The chemical problem at this site was how to cover exposed hydrocarbon on a helix while accommodating the charged side chains and flexible loops around it. The target was a bacterial UBC core domain-containing protein, and the binder was a 73-residue minibinder with two helices. All structures and binding outcomes here came from computation, not from measurement.

Target sequence: MATPQEIRLIRLKNDHSEMVNLRGNIIQWKPIKGDPPYIEAYELTVKVKTIINSMPSYRDEHIISLELSEAYPNSPPLINMKTTPPPYHPNWYSNGNWCYGSWDVSESLGNHVIRMIRTLQFDLDITNPDSPANSDAKDWFVRKRSSNLFPCDSTTLPDPTKSKFTVQPKSKKKFQIE

Starting binder, the initial reference: NNYDRPYSEMSREEQIRRLQEYLKELEEVLFELMEELRATTDGAERRKLQEAIELAKKMIKSVKRRIRRLRQQ

Predicted complex (target, then binder):
């Protein structure tokens, strides 16, 4: 008989395939809870430049926890920046939690992760100063918006739904030994 | 199970096929949840089944949209 838990397992399996697609020079991860393909927590290492204070100062490597609670996918992924200080950003809480805005199950885990990384880049299409998680960072962002500081990183991000023919091939083409 | 292969080596056709398998799994579970709902009389259990059915429907819609986008590339 079908159960709500079966939906969760089907989703976790698809999530894992998207996380594999994201793996490369910019995004690395390891499972923290559960076994592939049913991973329930990931630790991410993300290599994009972000802003960590109002000077501004920059950081280009971040350890981030991603937890999929028992209520997931009804509840959102829980994303927390473990590297201190947290981003100085309108959409990042001072405790390191990412303010994702709204959650709907139609957003895949891979796209959710990419959207989170775009906030680290201060992508102007998604950085949202309305209802900020950090009011000081919001005030700073608004004052500086015309100052050519944003986005602070222009790295092209992987697509969780597409093969990465040129980034992390298993073939010996670029890295030679397989 | 193709989910264990790195996506970096999959053609677009293989990506669509994998999504179609995911879609099939979701549609089978949706059908089974609807069958279970018809057989269930307890109000709290019925509400849980109805929530799961709505979740599955949203996920199915999302997967169909992803397949359509891949076919249009």
């Amino acid at each position: 008989m079908a159960t709500p838990q079966e939906i969760r397992l089907i989703r976790l399996k698809n999530d894992h395939s998207e996380m594999v697609n994201l793996r490369g020079n910019i995004i690395q991860w390891k499972p923290i809870k559960g076994d592939p393909p049913y991973i329930e927590a990931y630790e991410l290492t993300v290599k994009v430049k972000t802003i960590i204070n109002s000077m501004p100062s920059y950081r280009d490597e971040h350890i981030i926890s991603l937890e999929l609670s028992e209520a997931y996918p009804n509840s959102p992924p829980l994303i927390n920046m473990k590297t201190t200080p947290p981003p100085y950003h309108p959409n990042w809480y001072s405790n390191g939690n990412w303010c994702y805005g709204s959650w709907d199950v139609s957003e895949s885990l891979g796209n959710h992760v990419i959207r989170m990384i775009r906030t680290l880049q201060f992508d102007l299409d998604i950085t949202n100063p309305d209802s900020p998680a950090n009011s000081d960072a919001k005030d700073w962002f608004v004052r500086k918006r015309s100052s050519n500081l944003f986005p602070c990183d222009s790295t092209t991000l992987p697509d969780p739904t597409k093969s990465k023919f040129t980034v992390q091939p298993k073939s010996k083409k670029k890295f030679q030994i397989e | 199970n193709n989910y264990d292969r790195p996506y970096s080596e999959m053609s677009r056709e293989e990506q669509i096929r994998r999504l179609q398998e995911y879609l099939k799994e979701l549609e089978e579970v949706l059908f089974e949840l609807m069958e279970e709902l018809r057989a269930t009389t307890d109000g709290a259990e019925r509400r849980k089944l109805q929530e799961a059915i709505e979740l599955a429907k949203k996920m199915i819609k999302s997967v169909k949209r992803r397949i359509r986008r891949l076919r249009q590339q």

The first mutant was p.Tyr22Lys/p.Leu33Phe. In the binder's first helix, Tyr22 had rested against target Ile10 and Asn14, and Leu33 against target Ala2, Thr3 and Ile7. With these edits, the binder was predicted to bind far less readily. No reliable pose emerged. Putting a charge beside Ile10 or crowding the Leu33 site could each have been responsible.

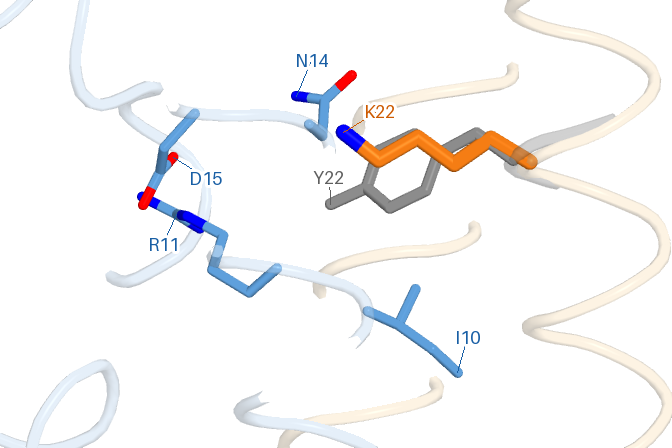
The p.Tyr22Lys edit is overlaid on the earlier pose near target Ile10 and Asn14, with the old side chain gray, the new one orange and target residues blue. Throughout, dashed lines are the polar contacts of just the one model drawn; some don't hold up in repeat predictions, and the text doesn't count them.

Next, p.Glu36His changed a first-helix residue that only grazed target Met1. This mutant showed greatly improved predicted binding and became the reference. His36 lay against Met1 and hydrogen-bonded to the target's Ala2 backbone. Imidazole probably suited this spot by offering both a flat packing face and a polar nitrogen.

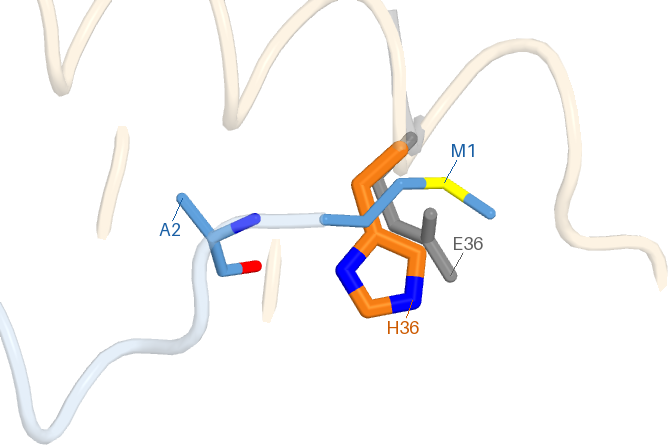
The p.Glu36His edit is shown with target Met1 and Ala2.

The p.Arg5Lys/p.Ser8Gly mutant altered two residues in the binder's N-terminal loop, neither in steady contact with the target. In the model it looked neither better nor worse than the reference and was set aside. The replacements made no lasting contacts either, which likely explained the indifference.

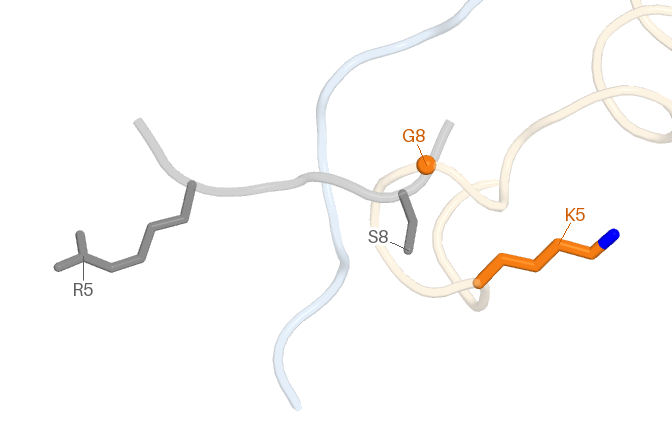
The p.Arg5Lys/p.Ser8Gly edits are shown with the old binder overlaid on the new pose and no target residue near enough to draw.

The p.Glu25Asp edit shortened a first-helix acid that touched target Ile10 and formed a salt bridge with target Lys13. It yielded a binder predicted to be about equivalent to the reference, which stayed. Asp25 kept the Ile10 contact but lost the bridge, suggesting that this ion pair was dispensable.

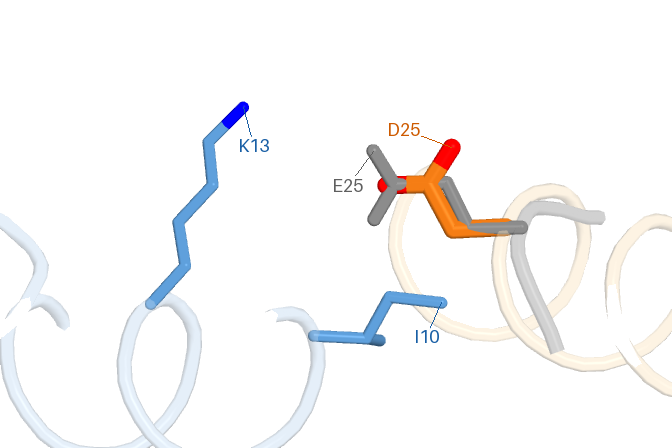
The p.Glu25Asp edit is shown with target Ile10 and Lys13.

In p.Arg18Tyr/p.Leu55Lys, each helix was edited. Binder Arg18 had hydrogen-bonded to target Ser17 and Ser163, while Leu55 in the second helix had nestled against target Ile7, Pro73 and Val105. Predicted binding was far weaker than the reference's. The model could not place the binder with confidence. Burying lysine in a greasy patch was a plausible cause, but so was losing arginine's hydrogen bonds.

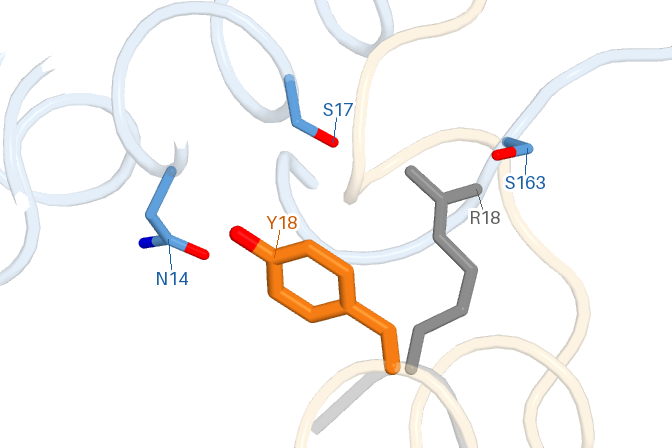
The p.Arg18Tyr edit is overlaid on the earlier pose near target Asn14, Ser17 and Ser163.

Then p.Gln15Ile replaced a first-helix residue lying against target Lys162. The binder was now predicted to bind more readily, and the edit was kept. The pose shifted, and Ile15 met target Ser163 instead. A compact nonpolar side chain may have seated better against this loop, although that exchange of contacts hardly explained the gain.

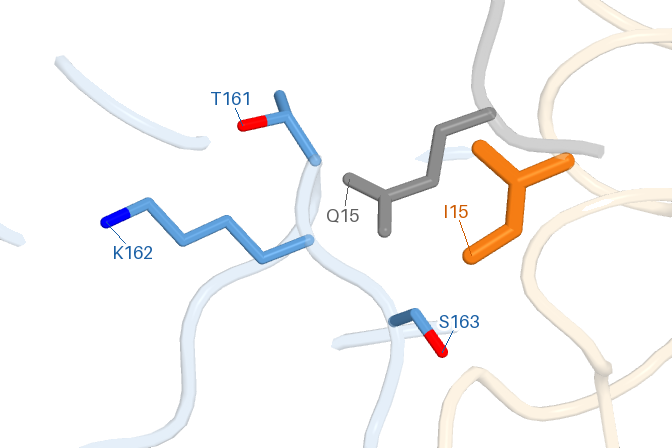
The p.Gln15Ile edit is shown with target Thr161, Lys162 and Ser163.

The p.Met59Leu edit changed a second-helix residue spanning target Ile7, Arg11 and Val105. The mutant showed essentially unchanged predicted binding and was not adopted. Leu59 reached only Val105, so a shorter hydrophobic side chain apparently sufficed.

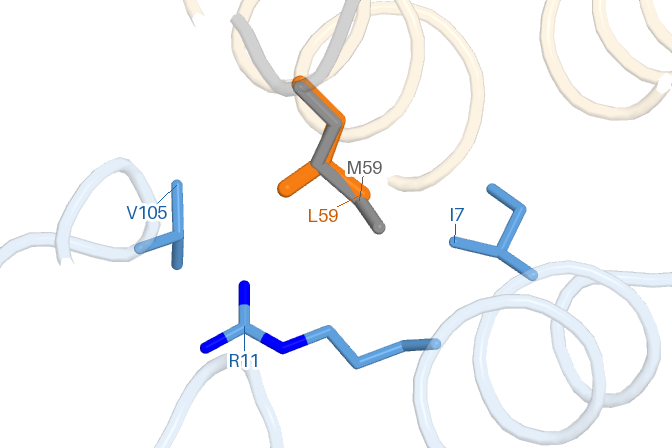
The p.Met59Leu edit is shown with target Ile7, Arg11 and Val105.

The p.Arg12Thr/p.His36Phe mutant changed binder Arg12, which leaned on target Ser163, and His36, which engaged target Met1 and the Ala2 backbone. It looked like a worse binder than the reference in the prediction. Thr12 scarcely reached Ser163, and Phe36 touched target Thr3 instead of histidine's partners. Binder Val29 gained target Ile7, but Leu33 lost Ala2 and Ile7, and Ala52 lost Pro4. Phenylalanine's inability to hydrogen-bond may have loosened this end, though neither edit was tested alone.

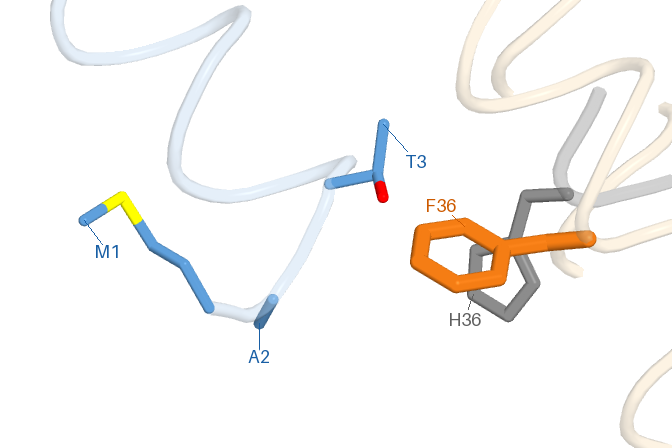
The p.His36Phe edit is shown with target Met1, Ala2 and Thr3.

The p.Arg66Phe edit removed a second-helix arginine that formed a salt bridge with target Glu18. The resulting binder was modelled as roughly equal to the reference, so arginine stayed. Phe66 settled against target Thr161. Either that packing made up for the lost bridge, or neither interaction mattered much.

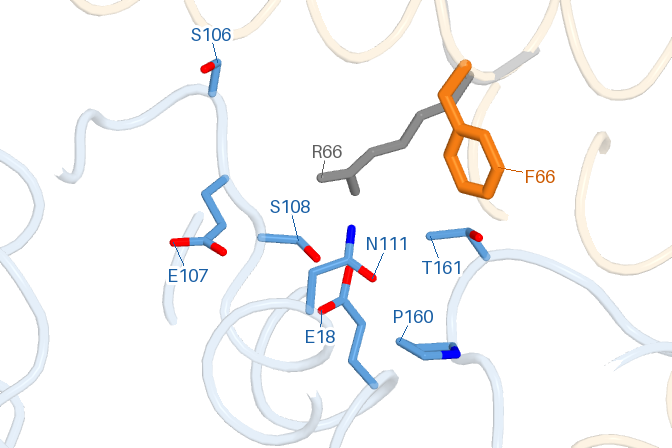
The p.Arg66Phe edit is shown with target residues including Glu18, Pro160 and Thr161.

With p.Glu25Val, the binder's acid beside target Ile10 and Lys13 became a branched hydrocarbon. Computed binding was far weaker than that of the reference. Val25 still touched Ile10, but the pose moved, with binder Ile15 gaining target Lys162 and Met59 losing Val105. Since aspartate had also dropped the salt bridge without harm, the likelier problem was losing polarity or negative charge, or fitting valine's branched shape here.

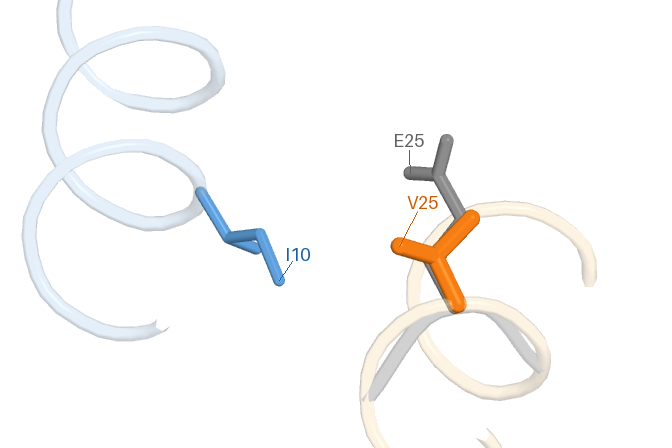
The p.Glu25Val edit is shown by target Ile10, with the old binder overlaid on the new pose.

The p.Leu26Met edit changed another first-helix neighbour of target Ile10. The binder was then expected to bind less readily, and leucine was retained. Met26 touched the same residue, so the contacts offered no explanation. Its more flexible chain may have cost more to hold in place.

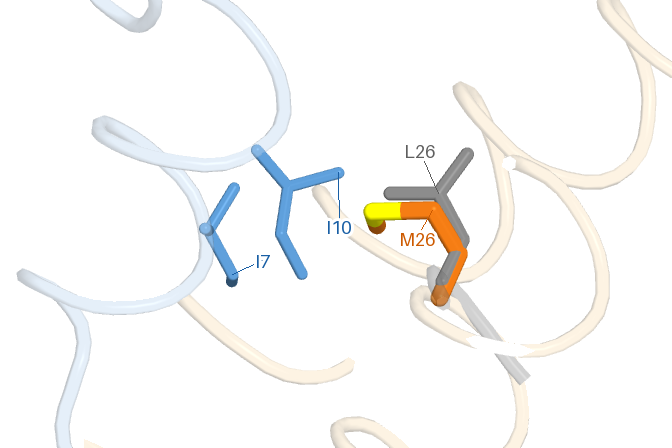
The p.Leu26Met edit is shown with target Ile7 and Ile10.

In p.Asp4Glu/p.Glu25Asp, binder loop residue Asp4 had brushed target Val20, and Glu25 had contacted Ile10 and Lys13. The mutant showed about the same predicted binding and was not carried forward. Glu4 found no stable partner, Asp25 kept only Ile10, and a shifted pose brought binder Ile15 against target Thr161 and Lys162. Again, the shorter acid seemed adequate.

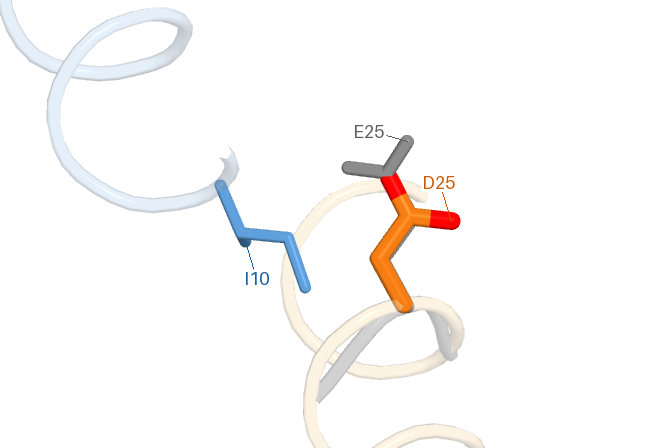
The p.Glu25Asp edit is shown by target Ile10, with the old binder overlaid on the new pose.

The p.Arg5Lys/p.Val29Ala mutant changed binder Arg5, by now skimming target Val20 and Asn21, and first-helix Val29, which sat against target Glu6 and Ile10. It looked like a better binder in the model and became the reference. Ala29 only lightly touched target Ala2, Ile7 and Ile10. The pose shifted, the backbones of binder Lys5 and Tyr7 hydrogen-bonded to target Asn21, Tyr7 met Pro160, and binder Glu32 met Ala2. A smaller residue at 29 may have let the binder resettle and engage its loop, but the edits' contributions could not be separated.

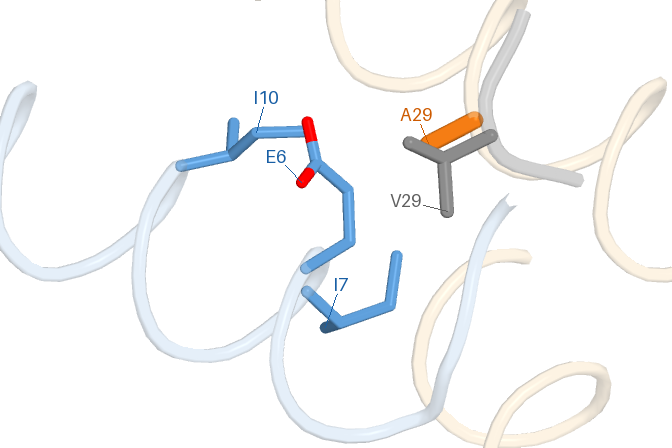
The p.Val29Ala edit is shown with target Glu6, Ile7 and Ile10.

Next came p.Glu25Asp/p.Glu32Gly. Binder Glu25 still contacted target Ile10 and Lys13, while Glu32, further along the helix, lay against target Ala2. The pair yielded a binder predicted to be tighter, and both edits were kept. Asp25 retained Ile10 without the bridge, Gly32 hardly touched Ala2, and the binder's terminal Gln73 gained a hydrogen bond to the target's Thr161 backbone. Glu32 had sat near target Glu6 in the starting design, so reduced repulsion was plausible. Aspartate's earlier neutrality also pointed toward glycine, but that edit was never isolated.

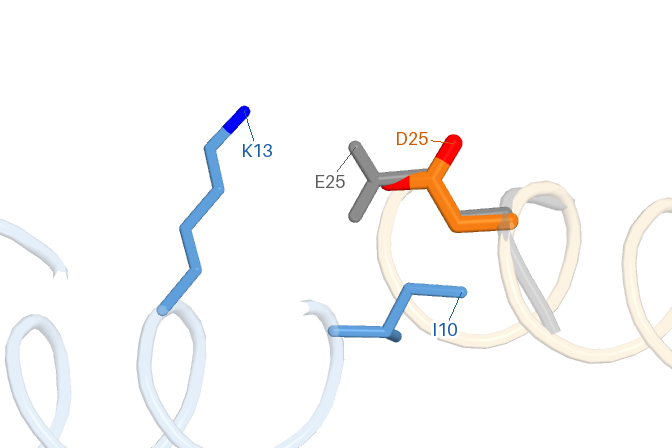
The p.Glu25Asp edit is shown with target Ile10 and Lys13.

The p.Ala29Leu/p.Gln73Glu mutant changed binder Ala29, in faint contact with target Ala2, Glu6, Ile7 and Ile10, and Gln73, which hydrogen-bonded to the target backbone at Thr161 and Ser163. Its predicted binding was weaker than the reference's. Leu29 pressed against Glu6, Ile7 and Ile10, Glu73 formed a salt bridge with target Lys162, and binder Ile15 and Leu33 gained Ser163 and Pro4, respectively. However, binder Tyr3, Lys5 and Tyr7 lost their backbone bonds to target Asn21. Either edit might have dislodged the loop, apparently costing more than the new contacts repaid.

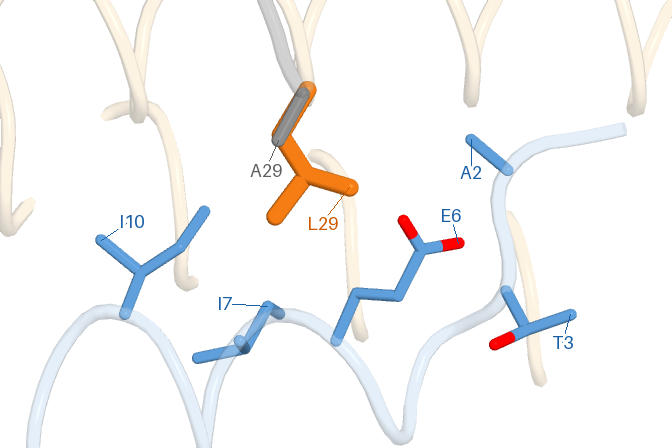
The p.Ala29Leu edit is shown with target Ala2, Thr3, Glu6, Ile7 and Ile10.

The p.His36Trp edit enlarged the binder ring that lay against target Met1 and bonded to the Ala2 backbone. This binder was predicted to bind far less readily. Trp36 kept Met1 but lost the hydrogen bond, the pose shifted, and the same loop bonds to target Asn21 disappeared. Indole was probably too bulky to reproduce histidine's geometry.

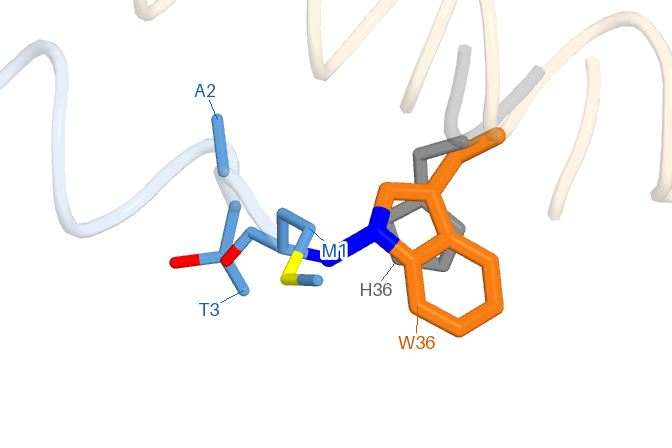
The p.His36Trp edit is shown with target Met1, Ala2 and Thr3.

The best design overall therefore carried p.Arg5Lys/p.Gln15Ile/p.Glu25Asp/p.Val29Ala/p.Glu32Gly/p.Glu36His. It had a confidently modelled interface and was predicted to bind far better than the starting design.

Final binder: NNYDKPYSEMSREEIIRRLQEYLKDLEEALFGLMEHLRATTDGAERRKLQEAIELAKKMIKSVKRRIRRLRQQ

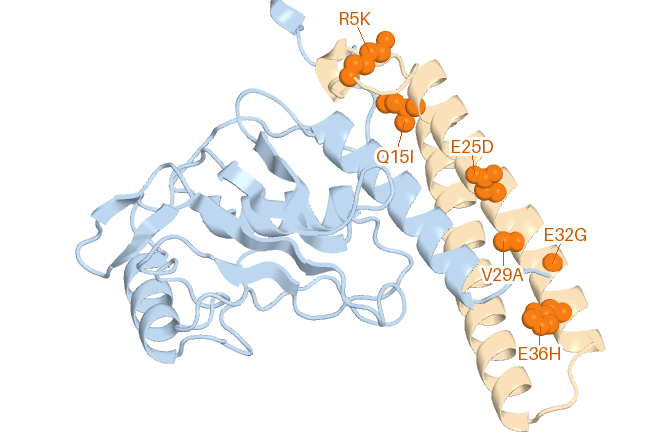
The whole final complex is shown with the target pale blue, the binder pale orange and the side chains that differ from the start as orange spheres.

The predictions favored hydrophobic cover for target Ile7, Ile10, Pro73 and Val105, supplied by binder Tyr22, Leu26, Leu33, Leu55 and Met59. Leucine beat methionine at 26, while either served at 59. Around that core they favored histidine at 36 for the target's N-terminus, either acid at 25 and isoleucine at 15, although Ile15 had no clear contact in the final model. Small residues at 29 and 32 were favored only within paired edits. Hydrogen bonds from the binder's loop backbone and Arg18 to target Asn21, and from Gln73 to the target's Thr161 and Ser163 backbone, secured the other end.

The predictions argued against valine at 25 and tryptophan at 36. Paired edits also cast doubt on lysine at 22 or 55, leucine at 29 and phenylalanine at 36. The salt bridges from binder positions 25 and 66 appeared expendable, whereas losing backbone hydrogen bonds at target Ala2 or Asn21 repeatedly accompanied weaker predicted binding.